Mutations in a minibinder modeled against a Nocardia tyrosine recombinase

Target, a tyrosine-type recombinase/integrase from Nocardia (possibly a single domain of the protein): MGATTADIDDETTLPLAVHIEQFLTDLANANRPANTLRAYRGDLTGFAEHVDGGIDGVTVAAVRGFLSGIADLAPATRKRKRAAVAAFCRWAVRHDLLAANPMDKVDTITVPKTLPRPAPAADIAKVFAAICARRPRKDVALDVLRDRVLFETAYVCGARASEVCELYVEDFDLRLDDEHVRLHGKGGTVRTVLLDDRGYVAMLRLYLDRTGYTAGPMFGAGARTGDSG

Starting binder, 76 residues: SGPLLSLKLSEEKIKFLAENQKEYQKVVKEYFKELKKNGGSSSSPEAKKLGEKMLEIMNIMFDALLEEFPKQAAAQ

The two are predicted to dock like this:
């Protein structure tokens, strides 16, 4: 037996699965590949298990619960599942089913952008000294940018200096509204950190634009342990 | 202990850094507005101009912080 006719007429009372199928139908009508639709259906079915009720249950808390539940999956898998939910939420906002995209408010780490206190200045000095000891600089302005990005990456991500020094360009994904980084820890552990600080992301984009780096070590010739998670 | 633990910032220095950080954030806002206008690309002349302005502000703030690391004559 299906839902009552009255429930069907109120978008906020429809099962979330109805809206998910409407979204997938719109993608099919826009000629999206069948394998993309299949992957998104699977991902959104899993997301729906974290949502209480219908579309009005698609909250920041529901998204966080979903992301927490997939934290142990492979990074590419997590990225695809996040992308599916992000696409659905954008679609829902476009169709006036959600007032705002909850993905815009998902935070993992907040880096203070305000005036440094003595402790932050001490952290900057440690990072700067380590960088100066490693190799000669080629460009004063680029050296300053590199040092700042290195420090900000450690601070934003809550990462040890060794973890930051092992980062590759490929570990960063800077697509608008989906910026994140994969950090590689000891024993081949990997964690994904959302980069929601626009000032930091701008700084990171500047660094990549100025270096022209498209692959390889982000900050230097440091070698990974051979595990790229 | 060590020189890094003794670093202190005057109220005037803190205010200077805060003012420059606010200016940096204003330029960042314009930078992302430009990126969105161009499909996420930072290759436009305006994005490059905004990038140069962001770098200038960062250099000003970094130079101000470097003034707080005096030559160590007392690292004995």
């Amino acid at each position: 037996m299906g839902a009552t006719t009255a429930d069907i007429d109120d978008e906020t009372t429809l099962p979330l699965a109805v809206h998910i199928e409407q979204f997938l139908t719109d993608l099919a009508n826009a000629n999206r590949p069948a394998n993309t639709l299949r992957a998104y259906r699977g991902d959104l079915t899993g997301f729906a298990e974290h949502v209480d009720g219908g579309i009005d249950g698609v909250t920041v808390a529901a998204v966080r619960g979903f992301l927490s539940g997939i934290a142990d999956l492979a990074p590419a898998t997590r990225k695809r599942k996040r992308a599916a939910v992000a696409a659905f939420c954008r679609w829902a906002v476009r169709h006036d089913l959600l007032a705002a995209n909850p993905m815009d408010k998902v935070d993992t780490i907040t880096v203070p952008k305000t005036l440094p206190r003595p402790a932050p200045a001490a952290d900057i000095a440690k990072v700067f000294a380590a960088i100066c000891a490693r190799r000669p600089r080629k460009d004063v302005a680029l050296d300053v940018l590199r040092d700042r990005v290195l420090f900000e990456t450690a601070y934003v991500c809550g990462a040890r200096a060794s973890e930051v020094c092992e980062l590759y360009v490929e570990d960063f994904d800077l697509r608008l509204d989906d910026e994140h980084v994969r950090l590689h820890g000891k024993g081949g552990t990997v964690r994904t950190v959302l980069l929601d600080d626009r000032g930091y992301v701008a700084m990171l984009r500047l660094y990549l634009d100025r270096t022209g780096y498209t692959a390889g070590p982000m900050f230097g010739a440091g070698a990974r342990t051979g595990d790229s998670g | 202990s060590g020189p890094l633990l003794s670093l202190k910032l005057s109220e005037e220095k803190i205010k200077f850094l805060a003012e420059n950080q606010k200016e940096y954030q204003k330029v960042v806002k314009e930078y992302f507005k430009e990126l969105k206008k161009n499909g996420g690309s930072s290759s436009s002349p305006e994005a490059k101009k905004l990038g140069e302005k962001m770098l200038e502000i960062m250099n000003i703030m970094f130079d101000a912080l470097l003034e707080e690391f005096p030559k160590q004559a007392a690292a004995q």

The binder met the target with two helices and the loop between them. Its first helix laid Tyr24, Val28, Tyr31, Phe32 and Leu35 along a helical stretch of the target from Arg198 to Arg205, with Phe32 also reaching the target's loop residue Leu176. In the binder's connecting loop, the Gly40 backbone and Ser42 formed hydrogen bonds with target Arg205 and Asp209, respectively. The second helix brought Met54, Leu55, Met58, Phe62 and Phe69 against a nonpolar surface that included target Ala125, Val144, Leu145, Met203 and Leu206.

All structures here were computed, not measured, and every verdict on binding is a prediction drawn from the modeled interface. Each candidate carried one binder mutation and was compared with the template, meaning the best design up to that point.

(1) Mutating Leu35 to Phe, in the first helix, gave a far poorer predicted binder. The leucine had rested against target Arg205. The phenylalanine kept that contact and also reached target Leu176, but the hydrogen bond from the binder's Gly40 backbone to Arg205 disappeared. The larger ring probably disturbed the fit of the neighboring loop, at a cost that extra nonpolar contact did not repay. The starting design remained the template.

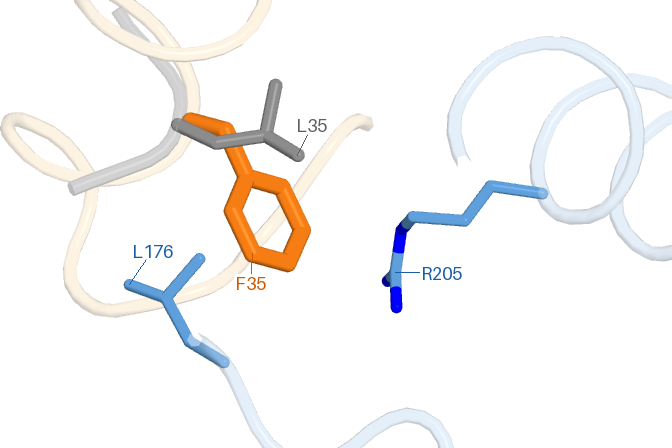
Leu35 to Phe beside target Leu176 and Arg205, with the old side chain in gray, the new one in orange and target residues in blue. Dashes in these pictures mark polar contacts in a single prediction; the description keeps to bonds found in a majority of the models.

(2) Leu4 to Glu, in the loop at the binder's N terminus, was computed to be favorable. Neither side chain had a steady contact with the target. The pose shifted, however, and in the second helix Leu55 gained a contact with target Ala141 and Met58 one with target Arg148. Glutamate generally tolerates solvent better than leucine does, but the contacts did not reveal why the binder moved, and the benefit appeared to be indirect. This candidate became the template, and Glu4 was carried forward.

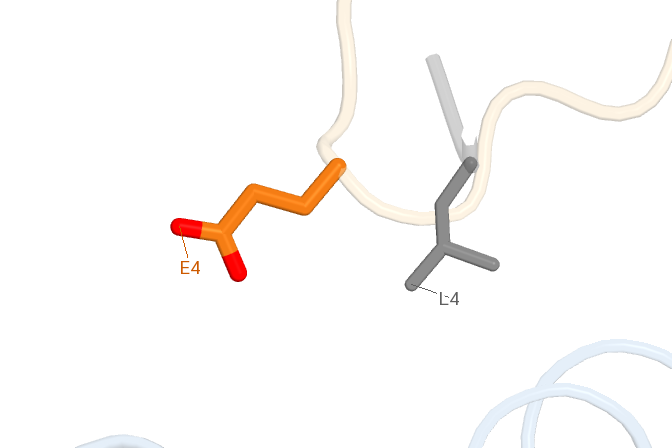
Leu4 to Glu, with the old binder laid onto the new pose and no target residue near enough to draw.

(3) With Tyr24 changed to Arg in the first helix, the binder was predicted to bind much more weakly. The tyrosine had lain against target Gly199 and Met203 and formed a hydrogen bond with the Gly199 backbone. Arginine kept none of this and placed its positive charge close to target Arg148. The pose shifted, and the binder's Met58 parted from target Leu145. Charge repulsion probably compounded the loss of a flat ring well suited to lying over a glycine. Tyr24 was retained.

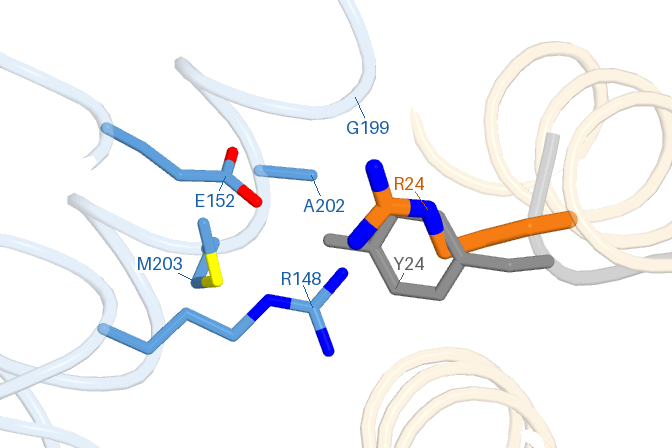
Tyr24 to Arg, shown with target Arg148, Glu152, Gly199, Ala202 and Met203.

(4) Phe62 to Trp, in the second helix, produced a poorer predicted binder. In the template, the phenylalanine sat among target Phe128, Ile131, Cys132 and Val144. Of these, tryptophan kept only Val144, and it met Arg148 and Phe151 instead. The pose shifted, and the binder's Met58 lost its contact with Arg148. The indole ring was probably too large for the nonpolar site that phenylalanine had filled. The template was unchanged.

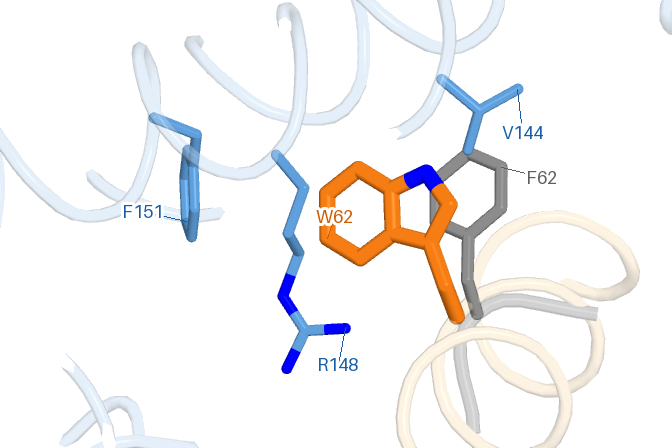
Phe62 to Trp near target Val144, Arg148 and Phe151, with the old binder laid onto the new pose.

(5) Replacing Lys22 with Glu in the first helix left predicted binding about the same. Neither residue made steady contact with the target, which may explain why reversing the charge mattered so little. Elsewhere, the binder's Met54 gained a contact with target Leu206, while Leu55 lost the one with target Ala141. The mutation was not carried forward.

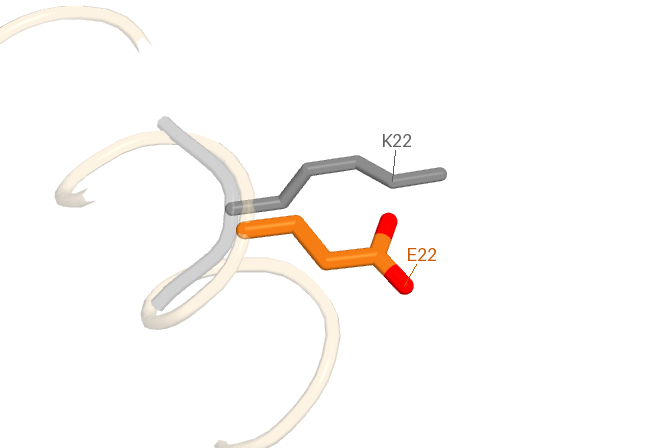
Lys22 to Glu, with no target residue close enough to be shown.

(6) Leu55 to Val, in the second helix, was computed to be strongly unfavorable. Leucine had contacted target Ala141, whereas valine only grazed target Leu206 and Arg210. The binder's Phe62 also lost touch with target Ile131. Since candidate 5 had given up the Ala141 contact without a penalty, that loss alone was an unlikely cause. Valine is shorter than leucine and less suited to a helix, so it may have filled the space poorly and unsettled the helix around it. Leu55 stayed.

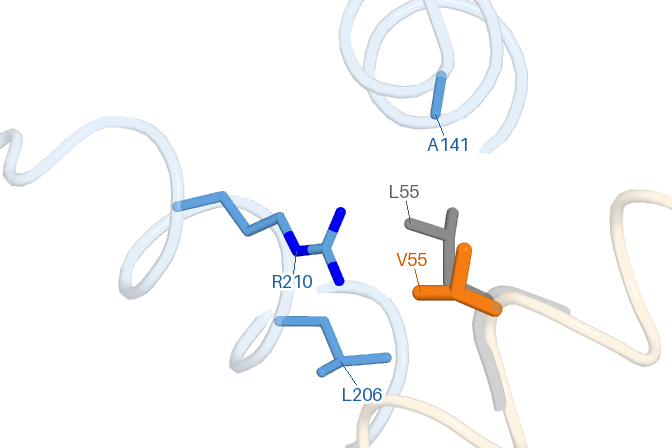
Leu55 to Val, with target Ala141, Leu206 and Arg210.

(7) The mutation of Leu5 to Arg, in the N-terminal loop, made no appreciable difference to predicted binding. The leucine had touched target Ala130, and the arginine found no steady partner. The binder's Leu35 also left target Leu176, while Lys36 moved away from the like charge of target Arg198. These small changes may have offset each other, or the contact made by this loop may have contributed little. The template was kept.

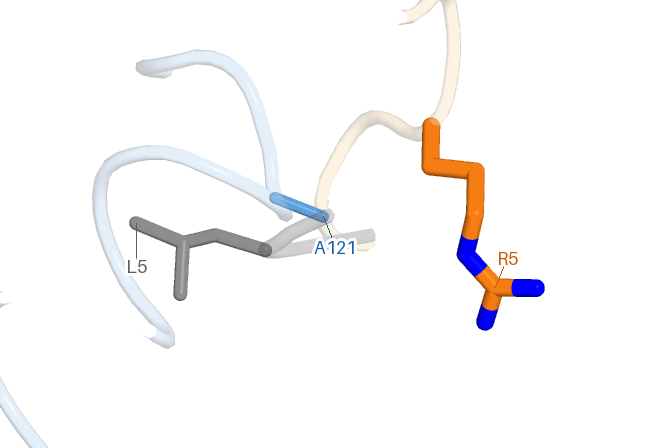
Leu5 to Arg near target Ala121, with the old binder superposed on the new pose.

(8) The candidate with Gly51 changed to Leu, in the second helix, was predicted to bind more weakly. Glycine had only brushed target Leu206. Leucine pressed against both Leu206 and Asp209, and the binder's Lys48 gained a salt bridge to Asp209. However, the connecting loop lost its hydrogen bonds from Gly40 to target Arg205 and from Ser42 to target Asp209, and Met58 left target Arg148. The added bulk seems to have taken up room that the loop needed to engage the target. Gly51 was retained.

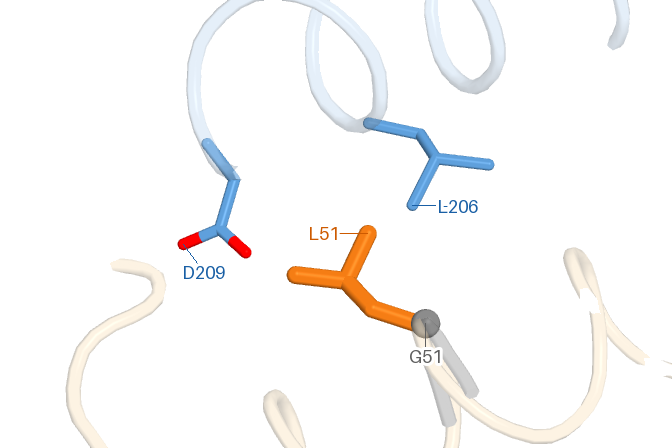
Gly51 to Leu next to target Leu206 and Asp209.

(9) Met58 to Glu, in the second helix, yielded a much poorer predicted binder. Methionine had contacted target Leu145, Arg148 and Met203. Glutamate formed a salt bridge with Arg148 and still touched Met203, but it lost Leu145, and the binder's Phe62 separated from target Ile131. A carboxylate is costly to strip of water, and in these largely nonpolar surroundings the salt bridge probably could not cover that cost. The mutation was dropped.

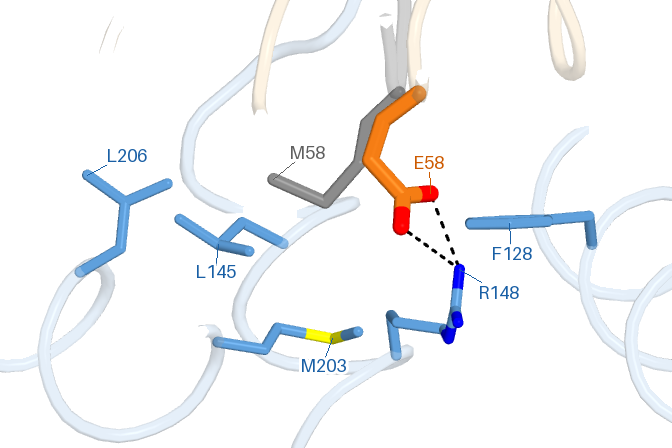
Met58 to Glu among target Phe128, Leu145, Arg148, Met203 and Leu206.

(10) When Leu55 was mutated to Arg, the result was computed to be highly unfavorable. The leucine had touched target Ala141, but the candidate could not be placed on the target with confidence, so no new contacts could be assigned. A long cationic side chain in the vicinity of target Leu206 and Arg210 could plausibly have been both crowded and repelled. Together with the valine result, this suggested that the position needed a nonpolar residue of about leucine's size. The template stood.

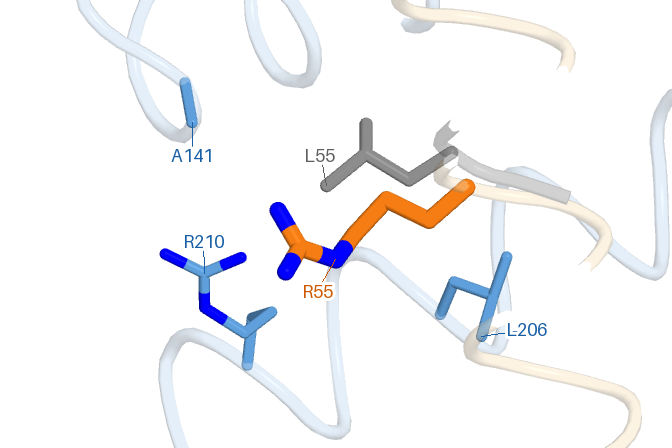
Leu55 to Arg, drawn with target Ala141, Leu206 and Arg210.

(11) Gly40 to Phe, in the connecting loop, was predicted to weaken binding greatly. The glycine's backbone hydrogen bond to target Arg205 gave way to a contact between the new ring and target Leu176. The pose shifted, with the binder's Phe32 and Leu35 both losing Leu176 and Tyr31 losing Arg205. New contacts elsewhere, including Phe32 with Arg205, did not compensate. Glycine can adopt backbone angles that other residues resist, and the loop may have depended on them. Gly40 was kept.

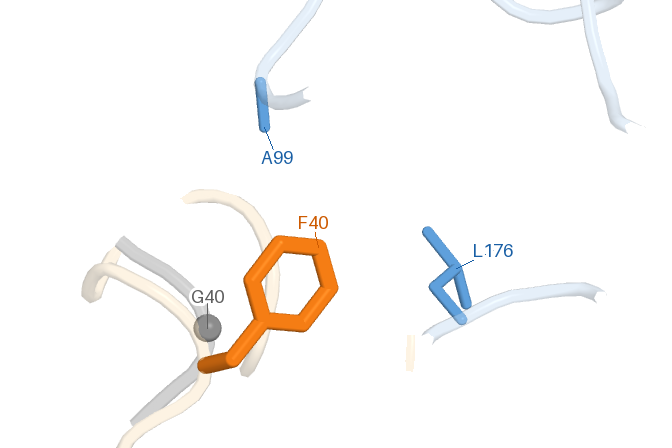
Gly40 to Phe with target Ala99 and Leu176, the old binder being laid onto the new pose.

(12) Changing Phe32 to Met in the first helix made a far poorer predicted binder. The phenylalanine had spanned target Leu176, Arg198, Val201 and Ala202, of which methionine reached only Arg198. Although both side chains are hydrophobic, the narrow, flexible methionine apparently could not cover the surface that a broad, rigid ring had covered. The template was unchanged.

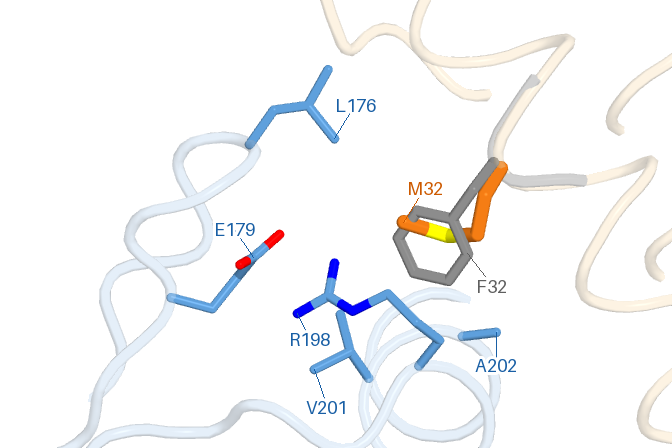
Phe32 to Met, shown with target Leu176, Glu179, Arg198, Val201 and Ala202.

(13) Leu17 to Phe, also in the first helix, was computed to be unfavorable. The leucine had made only glancing contact with target Ala125, and the phenylalanine had no steady target contact. The losses appeared in the second helix, where Leu55, Met58 and Phe62 parted from target Ala141, Arg148 and Ile131, respectively. The larger residue may have altered how the binder's helices fitted together, though the contacts did not establish this. Leu17 was retained.

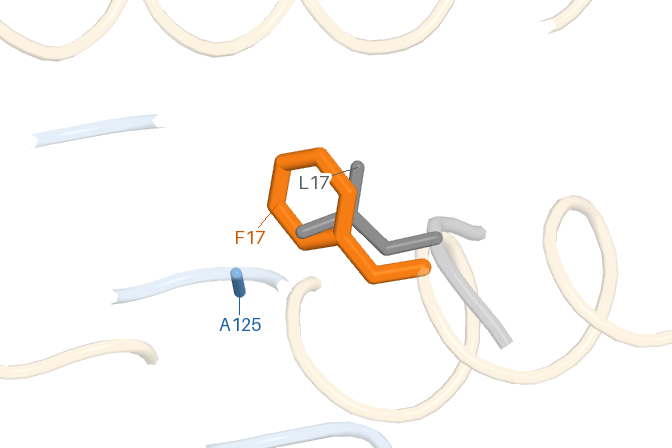
Leu17 to Phe near target Ala125.

(14) With Gly40 mutated to Asp, the binder was predicted to bind far more weakly. Aspartate might have been expected to pair with target Arg205, but it settled against target Leu176, and the backbone hydrogen bond to Arg205 was lost. The binder's Phe62 also lost target Ile131. An aromatic and an acidic residue had now both removed the same bond, which pointed to a need for glycine's flexibility or small size. The mutation was not adopted.

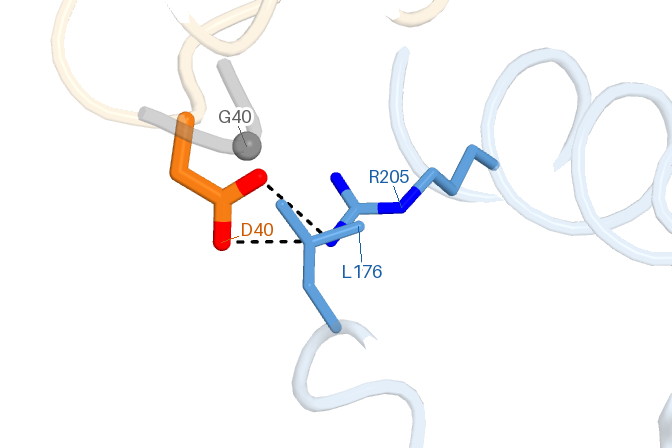
Gly40 to Asp, with target Leu176 and Arg205.

(15) Met58 to His gave a better predicted binder. Histidine gave up methionine's contacts with target Leu145 and Met203, but it lay against target Phe128 and Arg148 and formed a hydrogen bond with the arginine. Nearby, the binder's Met61 gained target Ile124, and Leu55 exchanged target Ala141 for Leu206. Unlike glutamate, a histidine ring can be neutral, so it could probably satisfy the arginine and fit against an aromatic neighbor without burying a charge. This candidate became the template, carrying both Glu4 and His58.

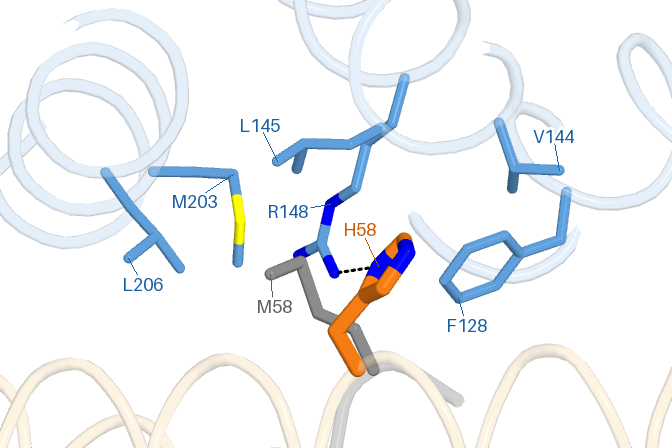
Met58 to His among target Phe128, Val144, Leu145, Arg148, Met203 and Leu206.

(16) Leu66 to Glu, farther along the second helix, was computed to be very unfavorable. The leucine had been nestled against target Cys132, Arg137 and Lys138. Glutamate formed no salt bridge with either basic residue and barely reached Cys132, while the binder's Met61 lost target Ile124. Arginine and lysine have long hydrocarbon stems, and it was probably these, along with the cysteine, that made the site suit leucine. Leu66 stayed.

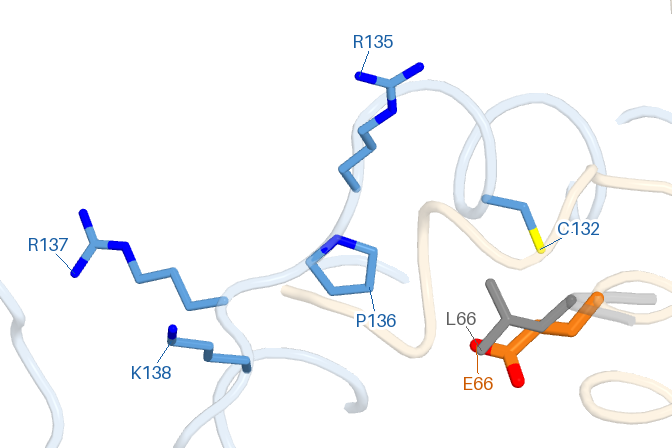
Leu66 to Glu beside target Cys132, Arg135, Pro136, Arg137 and Lys138.

(17) After Pro70 was changed to His in the second helix, predicted binding was essentially unchanged. Proline had only skimmed the target's loop residue Pro136. Histidine made fuller contact and formed a hydrogen bond with the Pro136 backbone. At the edge of an interface, such a bond may do little more than replace one with water. The mutation was not carried forward.

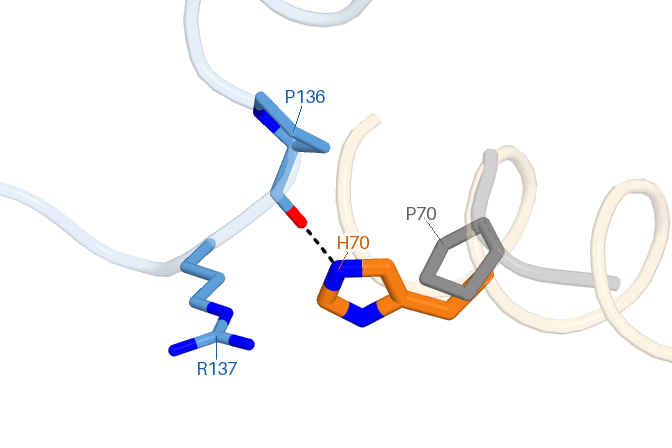
Pro70 to His, with target Pro136 and Arg137.

(18) Tyr31 to His, in the first helix, produced a much poorer predicted binder. The tyrosine had covered target Ala202 and Arg205, whereas histidine held no steady contact. The binder's Phe32 also lost target Val201 and Ala202, and the hydrogen bond from Gly40 to Arg205 was gone. The larger tyrosine ring thus seemed to support its neighbors' contacts as well as its own. The template was kept.

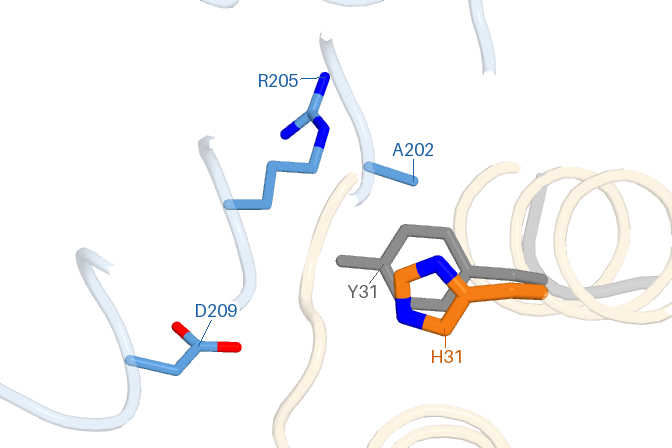
Tyr31 to His near target Ala202, Arg205 and Asp209.

The best design overall was candidate 15, which combined Leu4 to Glu with Met58 to His. It was a far better predicted binder than the starting design, and its interface was modeled with confidence.

Final binder: SGPELSLKLSEEKIKFLAENQKEYQKVVKEYFKELKKNGGSSSSPEAKKLGEKMLEIHNIMFDALLEEFPKQAAAQ

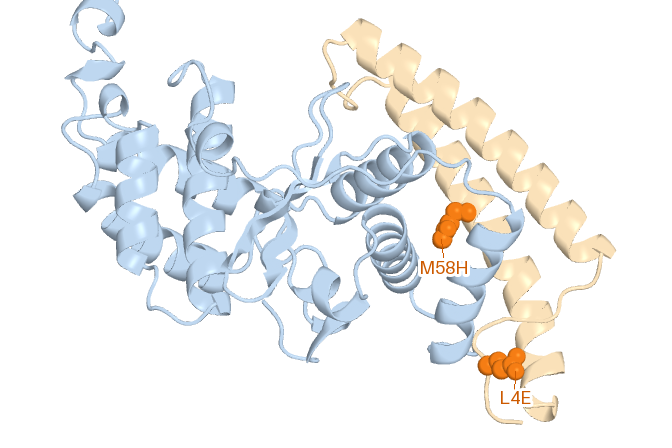
The final complex, with the target in pale blue, the binder in pale orange and the side chains that differ from the start as orange spheres.

Against this target, the predictions favored aromatic residues along the binder's first helix: Tyr24 over target Gly199 and Met203, Tyr31 over Ala202 and Arg205, and Phe32 between Leu176 and Val201. They also favored an undisturbed connecting loop, with glycine at position 40 and no added bulk at positions 35 or 51. Every candidate seen to lose the hydrogen bond from Gly40 to target Arg205 was a poorer predicted binder.

In the second helix, the predictions favored leucine at position 55 against target Leu206, histidine at 58 against Phe128 and Arg148, phenylalanine at 62 in the nonpolar site by Ile131 and Val144, and leucine at 66 against Cys132, Arg137 and Lys138. Away from the interface, glutamate was preferred to leucine at position 4, while the mutations at positions 5, 22 and 70 made little difference. The changes computed to be worth avoiding were larger rings at positions 17 and 62, smaller side chains at 31, 32 and 55, arginine at 24 or 55, and acidic residues at 40, 58 or 66, even where a basic target residue lay nearby.